# Recognition of a Coprococcus SPOR domain by a minibinder

A proline, its ring locked to the backbone, lies in a loop just ahead of a β-strand in the SPOR domain-containing protein from Coprococcus. Around it, strands, loops and helices formed the site for a 91-residue minibinder.

Target sequence: MNPSDKNTDSESPNFSPSVTYSVQVGAFRNPAYARRLLNELTEMDFPARIDDSSQYDRVLVGQFDVLNDAAMMERRLKQSGYPTVIVSFSEEA

Starting binder: GEEIDEEILEEFIEAVYELVGSIKEYEPVEAEEYESEKGEKIYVLVFRNPNTGEKFVAVMDEDGNIFIWSEGREVSKAVKFAFSMIEKYEQ

Structure prediction before any mutation:
């Protein structure tokens, strides 16, 4: 068992930057298009979300700490006919 | 397909690099424009990693919406998907 996920930054020396992975299915300048795709994916029980932190509304599926888990989700989405690319996000101090 | 206007191409390449930061080592190797029977346009880019030979395909419509397929150069499939999404949005 390792230091807790709680904010023990002063006592816990094990601070490492984390990278998370998601499967991107589309990036839209029109928010209505992103929401339509989001609704479609959610209706199929994919854990989809919209990331609107940039000039694009990005429709992302899942959030994984391990690349292989994102790859498994990507395969499921490909089997359903969706465009997929795995994208990563880093948490910065 | 047809040749993409250079200004659109440069904007498209930049957008793909922004959306998929891990691909900055990939280079665009094919760039074409396609048009539907209704006159709707889409732009297709194929990127290739010069070290591994891996490819992916990006598609952008006239509104700047972008779809990306890793691991494949299924341009015909990407074109069909893009036009189907445009049709859905118009409903």
């Amino acid at each position: 068992m390792n230091p807790s996920d709680k904010n023990t930054d002063s006592e816990s020396p094990n601070f490492s930057p984390s990278v998370t992975y998601s499967v991107q299915v589309g990036a839209f300048r029109n928010p209505a298009y992103a929401r339509r795709l989001l609704n479609e994916l959610t209706e199929m029980d994919f854990p989809a979300r919209i990331d609107d932190s940039s000039q694009y509304d990005r429709v992302l599926v899942g959030q994984f700490d391990v690349l292989n888990d994102a790859a498994m989700m990507e395969r499921r989405l490909k089997q359903s006919g969706y465009p997929t690319v795995i994208v990563s996000f880093s948490e910065e101090a | 397909g047809e040749e993409i206007d250079e200004e659109i191409l440069e904007e498209f390449i930049e957008a793909v690099y922004e959306l998929v930061g891990s691909i900055k080592e990939y280079e665009p190797v094919e760039a074409e424009e396609y048009e539907s029977e209704k006159g709707e346009k889409i732009y297709v880019l194929v990127f290739r990693n010069p070290n591994t030979g891996e490819k992916f395909v990006a598609v952008m419509d006239e509104d700047g919406n972008i779809f990306i397929w890793s691991e494949g150069r299924e341009v015909s499939k990407a074109v069909k998907f893009a036009f189907s999404m445009i049709e859905k949005y118009e409903q």

All structures and outcomes here came from computational prediction rather than measurement, and real binding may differ.

In the starting complex, the binder's fourth strand made backbone hydrogen bonds with target Ala27 and Thr84 and passed over the proline, Pro83. Its first helix lay against target Tyr56 and Arg58, and its third reached Phe28, Tyr33 and Arg36. Each variant was built on, and compared with, the best design so far, called the baseline. Mutations always refer to the binder.

## 1. Ser70Met

The Ser70Met mutant was classified as affinity-reducing in the prediction. On the fourth strand, serine had hydrogen-bonded to target Glu74 and to the backbone of Thr84. Methionine kept the main-chain pairing with Thr84 and a contact with Val85, but lost both side-chain bonds, which probably explained the decline.

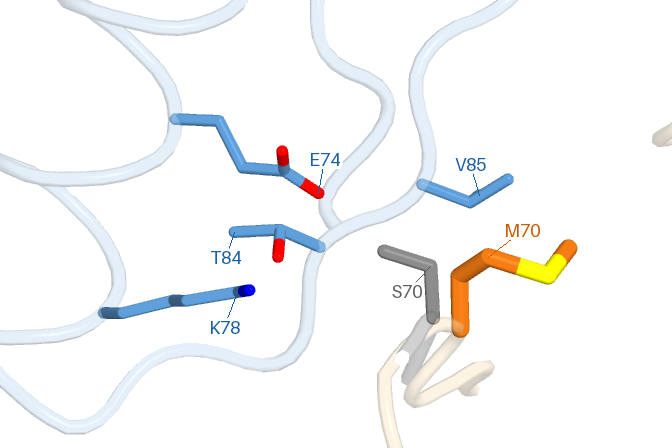
Ser70Met beside target Glu74, Lys78, Thr84 and Val85, with the old side chain gray, the new one orange and target residues blue. Each close-up shows one of several predicted models, with close polar atoms joined by dashes; only those that persist from model to model count as bonds in the text.

## 2. Ser70Arg

Predicted affinity following Ser70Arg increased relative to the baseline. Arginine replaced the hydrogen bond to target Glu74 with a salt bridge, kept the Thr84 pairing and gained a backbone hydrogen bond to Lys78. Contact with target Val85 passed to binder Phe56. A positive charge facing the glutamate was the likely advantage, and this variant became the baseline.

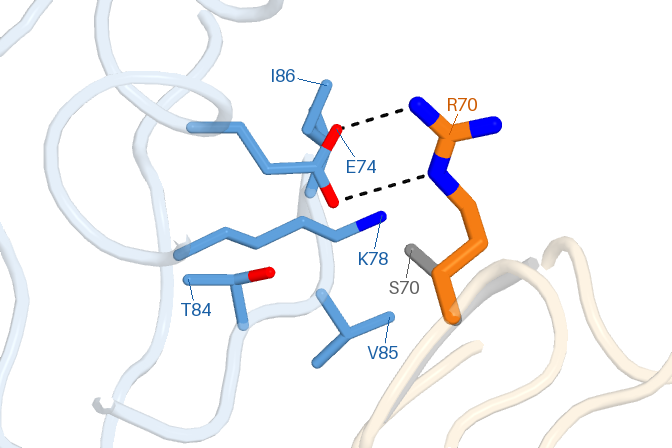
Ser70Arg with target Glu74, Lys78, Thr84 and Val85.

## 3. Asp63Asn

The Asp63Asn variant underperformed the baseline in modelled binding. Both side chains at this loop position only grazed target Arg29 and Tyr33, so the contacts offered no explanation. Removing a negative charge near the arginine may have mattered.

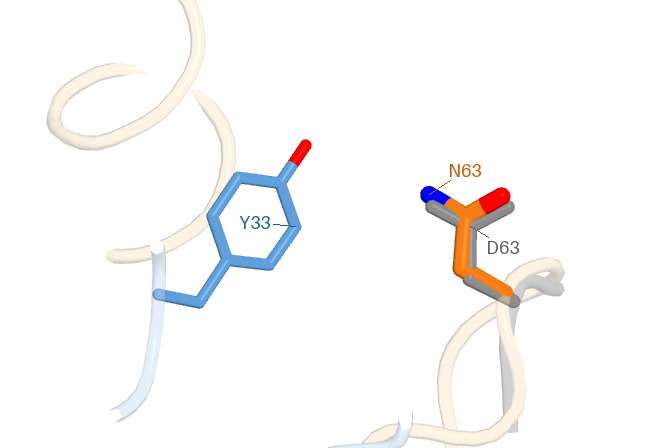
Asp63Asn near target Tyr33.

## 4. Phe56Val, Ile66Phe and Tyr89Glu

Together, Phe56Val, Ile66Phe and Tyr89Glu amounted to a large downgrade in predicted binding. Valine on the third strand no longer reached target Val85, while phenylalanine on the fourth added contact with Ala27. On the third helix, glutamate formed a salt bridge with target Arg36 but abandoned Phe28. Lost nonpolar contact was a plausible cause, although no single mutation could be blamed.

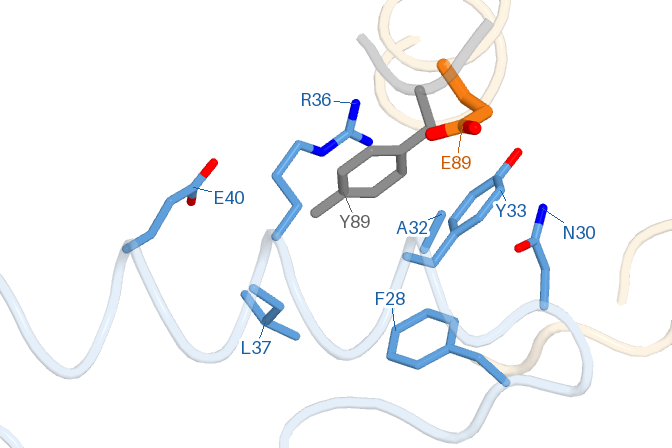
Tyr89Glu among target Phe28, Tyr33, Arg36 and Leu37.

## 5. Leu19Met, Phe67Ile and Phe81Met

Consider Leu19Met, Phe67Ile and Phe81Met, which together greatly worsened computed binding. Methionine on the first helix preserved leucine's contacts with target Ala27, Tyr56 and Arg58. On the fourth strand, isoleucine retained target Phe28 but lost Gly26 and Pro83, and binder Met81, on the third helix, only brushed the proline. Uncovering Pro83 may have contributed.

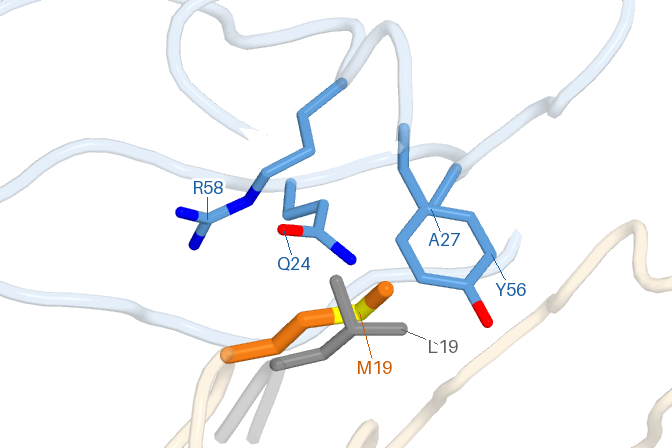
Leu19Met with target Gln24, Ala27, Tyr56 and Arg58.

## 6. Glu18Lys, Asp63Asn and Ile66Leu

The mutant carrying Glu18Lys, Asp63Asn and Ile66Leu was predicted to be strongly affinity-reducing. Lysine on the first helix gave up glutamate's hydrogen bond to target Gln55, whereas leucine reproduced isoleucine's contacts with Ala27 and Tyr56. Asp63Asn had already been unfavorable alone, but the further loss could not be apportioned.

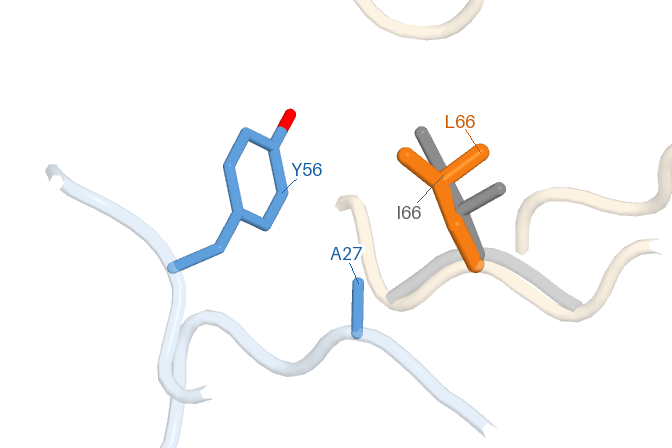
Ile66Leu against target Ala27 and Tyr56.

## 7. Phe67Met, Phe81His and Lys88Leu

After Phe67Met, Phe81His and Lys88Leu, modelled affinity was roughly maintained. Methionine lost target Gly26 and Phe28, but both it and the histidine still touched Pro83. Leucine, on the third helix, forfeited the salt bridge to target Glu40. New contacts from binder Met85 to target Phe28 and Tyr33 perhaps compensated. The baseline was retained.

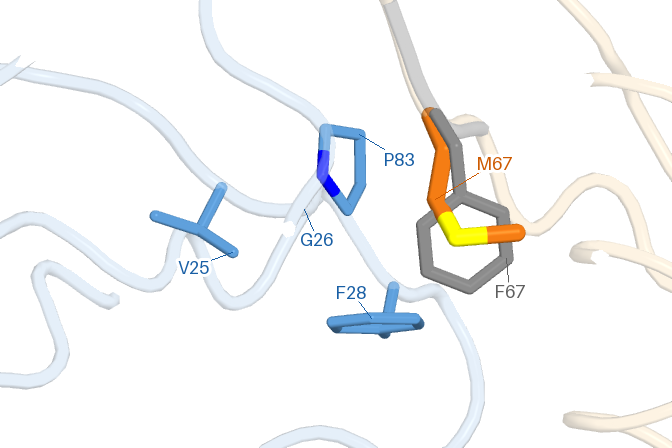
Phe67Met with target Gly26, Phe28 and Pro83.

## 8. Ile68Phe

The Ile68Phe variant fell far short of the baseline in predicted binding. The ring kept this strand position's contacts with target Thr84 and Val85 and added Gln24 and Gly26. However, neighboring binder Phe67 lost target Gly26 and Pro83, and binder Glu18 lost its bond to target Gln55. The larger side chain apparently disturbed the surrounding fit.

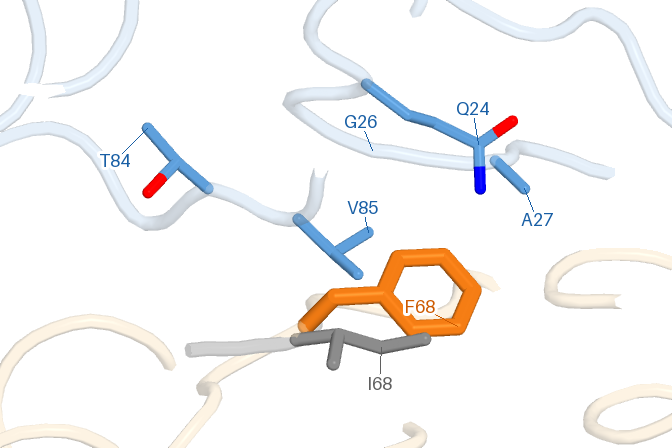
Ile68Phe among target Gln24, Gly26, Thr84 and Val85.

## 9. Trp69Phe, Phe81Ala and Lys88Arg

Trp69Phe, Phe81Ala and Lys88Arg were jointly a severe downgrade to computed binding. Phenylalanine on the fourth strand still met target Pro83, and arginine preserved lysine's bonds to Arg36 and Glu40. Alanine lost the proline, although binder Met85 now touched it. Smaller side chains around Pro83 were a possible cause, untested in isolation.

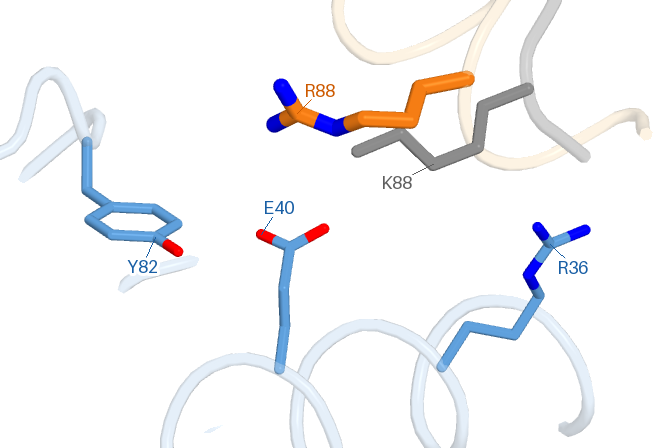
Lys88Arg with target Arg36, Glu40 and Tyr82.

## 10. Trp69Arg

Trp69Arg, considered alone, sharply worsened predicted binding. Arginine still touched target Pro83, but binder Val20 lost target Val85 and binder Phe67 lost target Gly26. A flexible, charged chain probably made a poorer partner for proline than the flat indole, since aromatic faces stack well against proline rings.

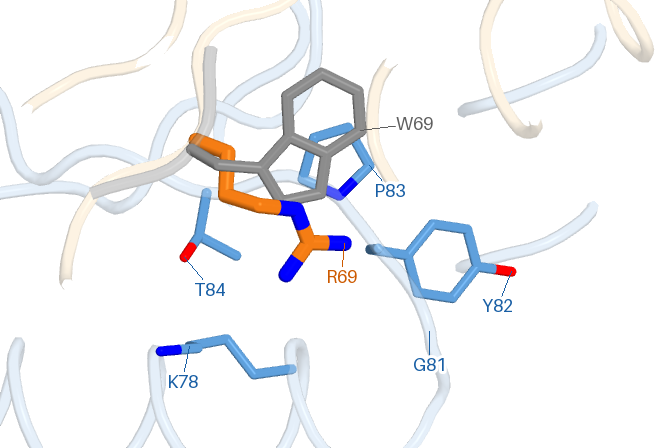
Trp69Arg near target Lys78, Tyr82 and Pro83.

## 11. Tyr89Leu

The prediction placed Tyr89Leu in the affinity-enhancing class. Leucine kept tyrosine's contacts with target Phe28, Tyr33 and Arg36, reached Leu37, and took over a backbone hydrogen bond to Arg36 from binder Lys88. Binder Asn65 and Ile86 also met target Tyr33. The compact, branched side chain seemed to fit this largely hydrophobic patch better, and the variant became the baseline.

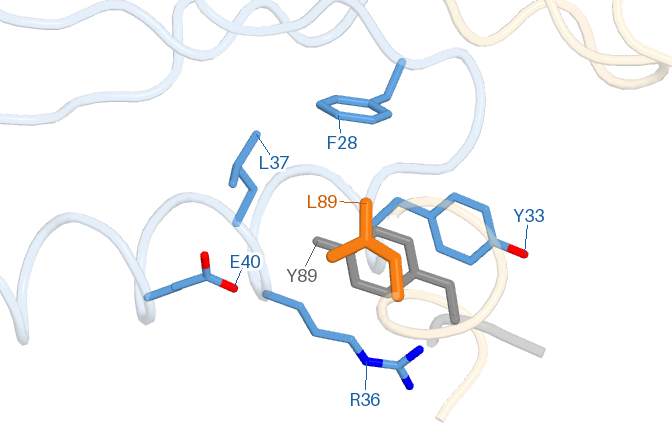
Tyr89Leu among target Phe28, Tyr33, Arg36 and Leu37.

## 12. Glu90Ser

Computed affinity following Glu90Ser stayed about level with the baseline. Both residues, at the end of the third helix, rested against target Tyr33, suggesting that the contact required neither length nor charge. The mutation was not kept.

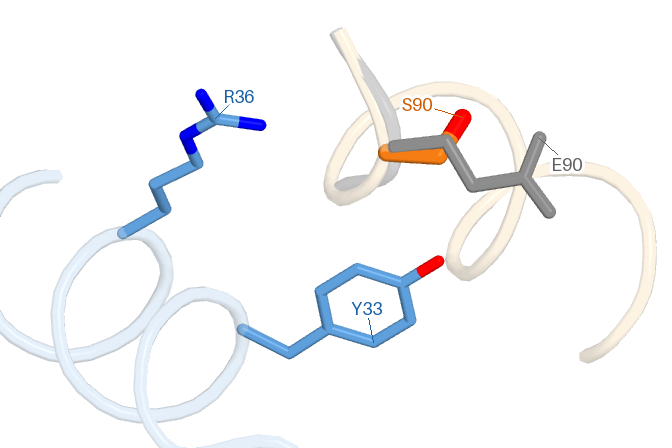
Glu90Ser beside target Tyr33 and Arg36.

## 13. Pro28Leu, Ile42Val and Asp63Glu

The variant combining Pro28Leu, Ile42Val and Asp63Glu outperformed the baseline in predicted binding. Binder positions 28 and 42, on the first and second strands, had no lasting target contact before or after. Glutamate kept the loop's negative charge and lightly touched target Asn30 and Tyr33 as well as Arg29, while binder Arg70 regained a backbone bond to target Lys78. These small shifts did not clearly explain the gain. All three mutations entered the baseline.

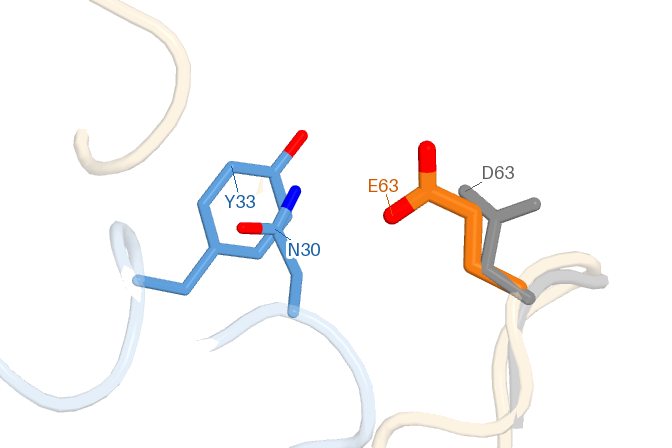
Asp63Glu near target Asn30 and Tyr33.

## 14. Ile68Val

Ile68Val could be thought of as neutral for modelled binding. Valine preserved the pairing with target Thr84 and the contact with Val85. Unlike phenylalanine, it shares isoleucine's compact, β-branched shape, which presumably suited this strand position. The baseline kept isoleucine.

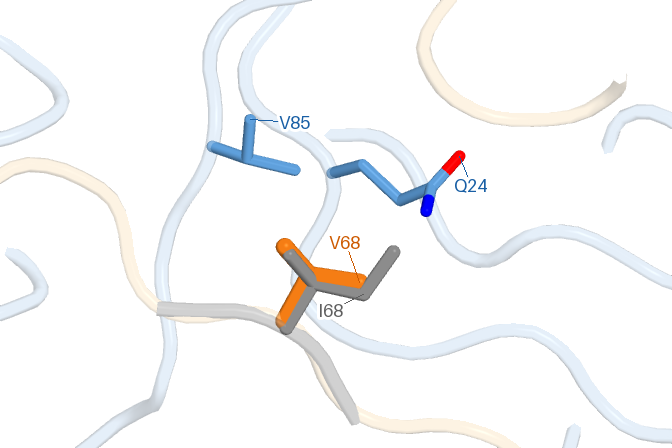
Ile68Val with target Gln24 and Val85.

## 15. Leu19His, Arg70Tyr and Glu71Ile

Taken together, Leu19His, Arg70Tyr and Glu71Ile greatly worsened predicted binding. Histidine added contact with target Gln24 but lost the backbone bond to Arg58. Tyrosine kept only target Val85, surrendering the Glu74 salt bridge and the bonds to Lys78 and Thr84. Isoleucine, in the following loop, lost a faint contact with Lys78. The polar losses offered a likely explanation, though the mutations were not separated.

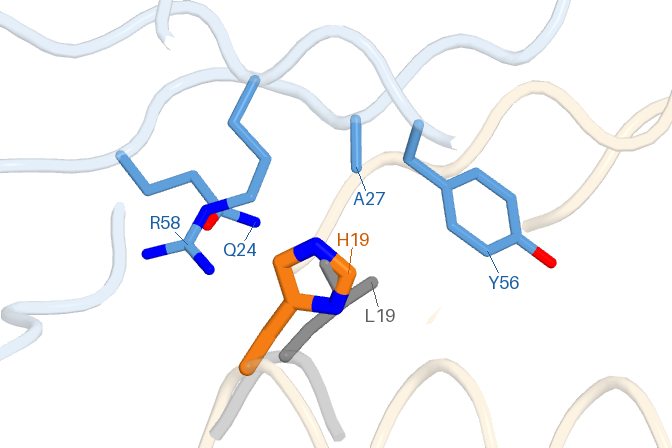
Leu19His among target Gln24, Ala27, Tyr56 and Arg58.

## 16. Phe81Trp, Leu89Glu and Gln91Asp

The Phe81Trp, Leu89Glu and Gln91Asp mutant was classed as strongly affinity-reducing by the calculation. Tryptophan kept target Pro83 and added Tyr82 and a hydrogen bond to the Gly81 backbone. Glutamate lost target Phe28 and Leu37, and both it and the terminal aspartate lost backbone bonds to Arg36. As in variant 4, a charge at binder position 89 may have suited the hydrophobic patch poorly, but again other mutations accompanied it.

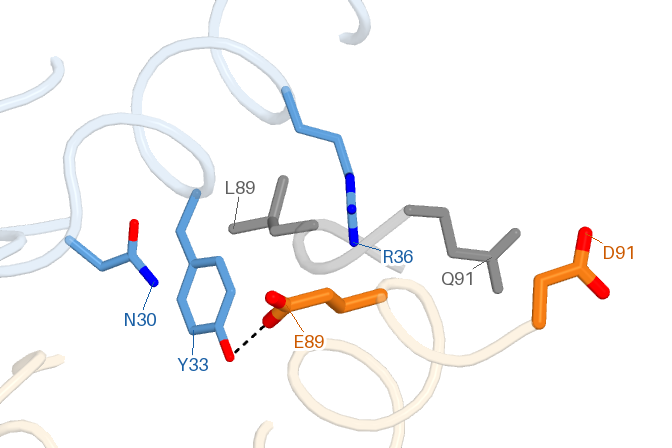
Leu89Glu and Gln91Asp near target Asn30, Tyr33 and Arg36, with the old binder laid onto the new pose.

## 17. Ile66Trp

With Ile66Trp, predicted affinity decreased. Tryptophan kept the pairing with target Ala27, added side-chain contact there and hydrogen-bonded to Tyr56. Meanwhile binder Ala15 and Val20 lost target Tyr56 and Val85, respectively, and binder Asn65 lost its bond to the target's Arg29 backbone. The bulky indole may have gained its contacts by displacing its neighbors.

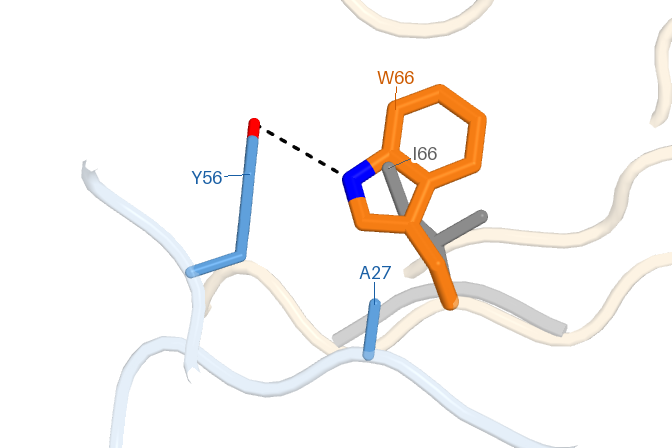
Ile66Trp against target Ala27 and Tyr56.

## 18. Glu18Phe

The Glu18Phe variant roughly paralleled the baseline in computed binding. The hydrogen bond to target Gln55 gave way to ring contacts with Ser54 and Tyr56, while binder Ala15 and Phe56 lost their target contacts. Gains and losses apparently balanced, and glutamate stayed.

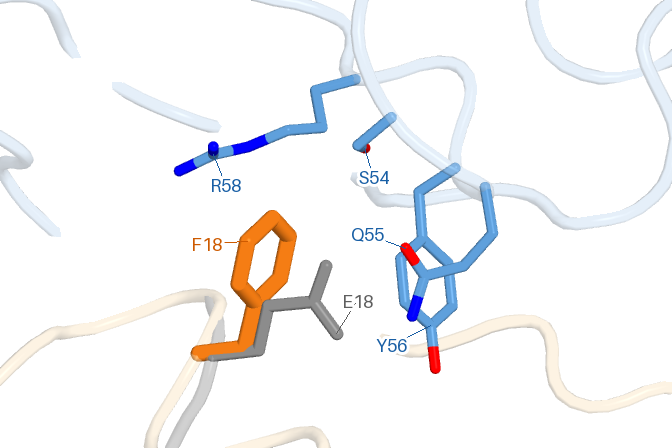
Glu18Phe beside target Ser54, Gln55 and Tyr56.

## 19. Val20Leu

Val20Leu was a neutral mutation for predicted binding. From the loop after the first helix, leucine touched target Val85 as valine had, although binder Phe56 lost that contact. The extra carbon brought no evident benefit, and the baseline stood.

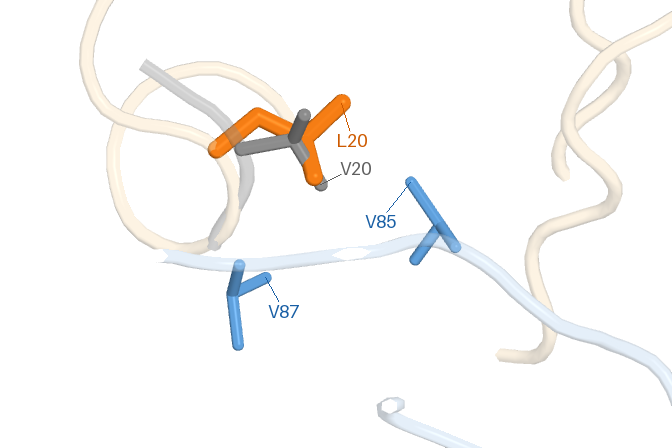
Val20Leu with target Val85 and Val87.

## The final design and the preferences of the site

The best design was variant 13, carrying Pro28Leu, Ile42Val, Asp63Glu, Ser70Arg and Tyr89Leu. Its predicted binding was far better than that of the starting binder, and its interface was modelled with confidence.

Final binder: GEEIDEEILEEFIEAVYELVGSIKEYELVEAEEYESEKGEKVYVLVFRNPNTGEKFVAVMDEEGNIFIWREGREVSKAVKFAFSMIEKLEQ

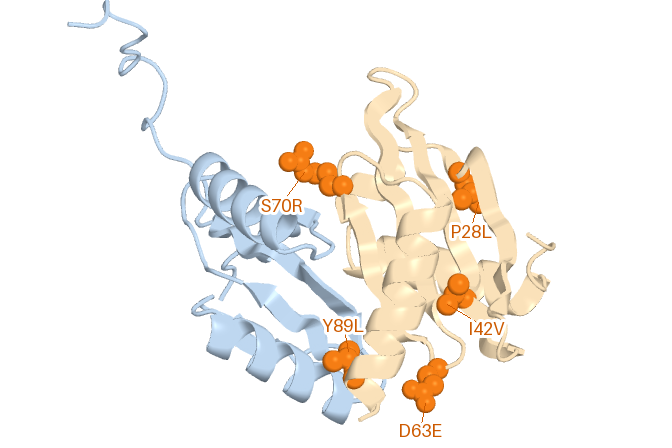
The whole final complex, with the target pale blue, the binder pale orange and side chains that differ from the start shown as orange spheres.

The predictions favored a binder strand hydrogen-bonded to target Ala27 and Thr84, with compact aliphatic side chains at binder positions 66 and 68. They favored arginine at binder position 70, opposite target Glu74, and leucine at 89, against target Phe28, Tyr33 and Leu37. Target Pro83 was covered by binder Phe67, Trp69 and Phe81, with the clearest evidence for tryptophan at 69. Binder Leu19 lay against target Ala27, Tyr56 and Arg58, but was never tested alone. An acidic residue appeared preferable at binder position 63, while 18, 20 and 90 each tolerated the single substitution tried.

The predictions disfavored bulky rings at binder positions 66 and 68, methionine at 70, arginine at 69 and asparagine at 63. Less certainly, because they arose only in combinations, glutamate at 89 and a reduced covering of target Pro83 were also best avoided. New contacts did not ensure better predicted binding when neighboring ones were lost in exchange.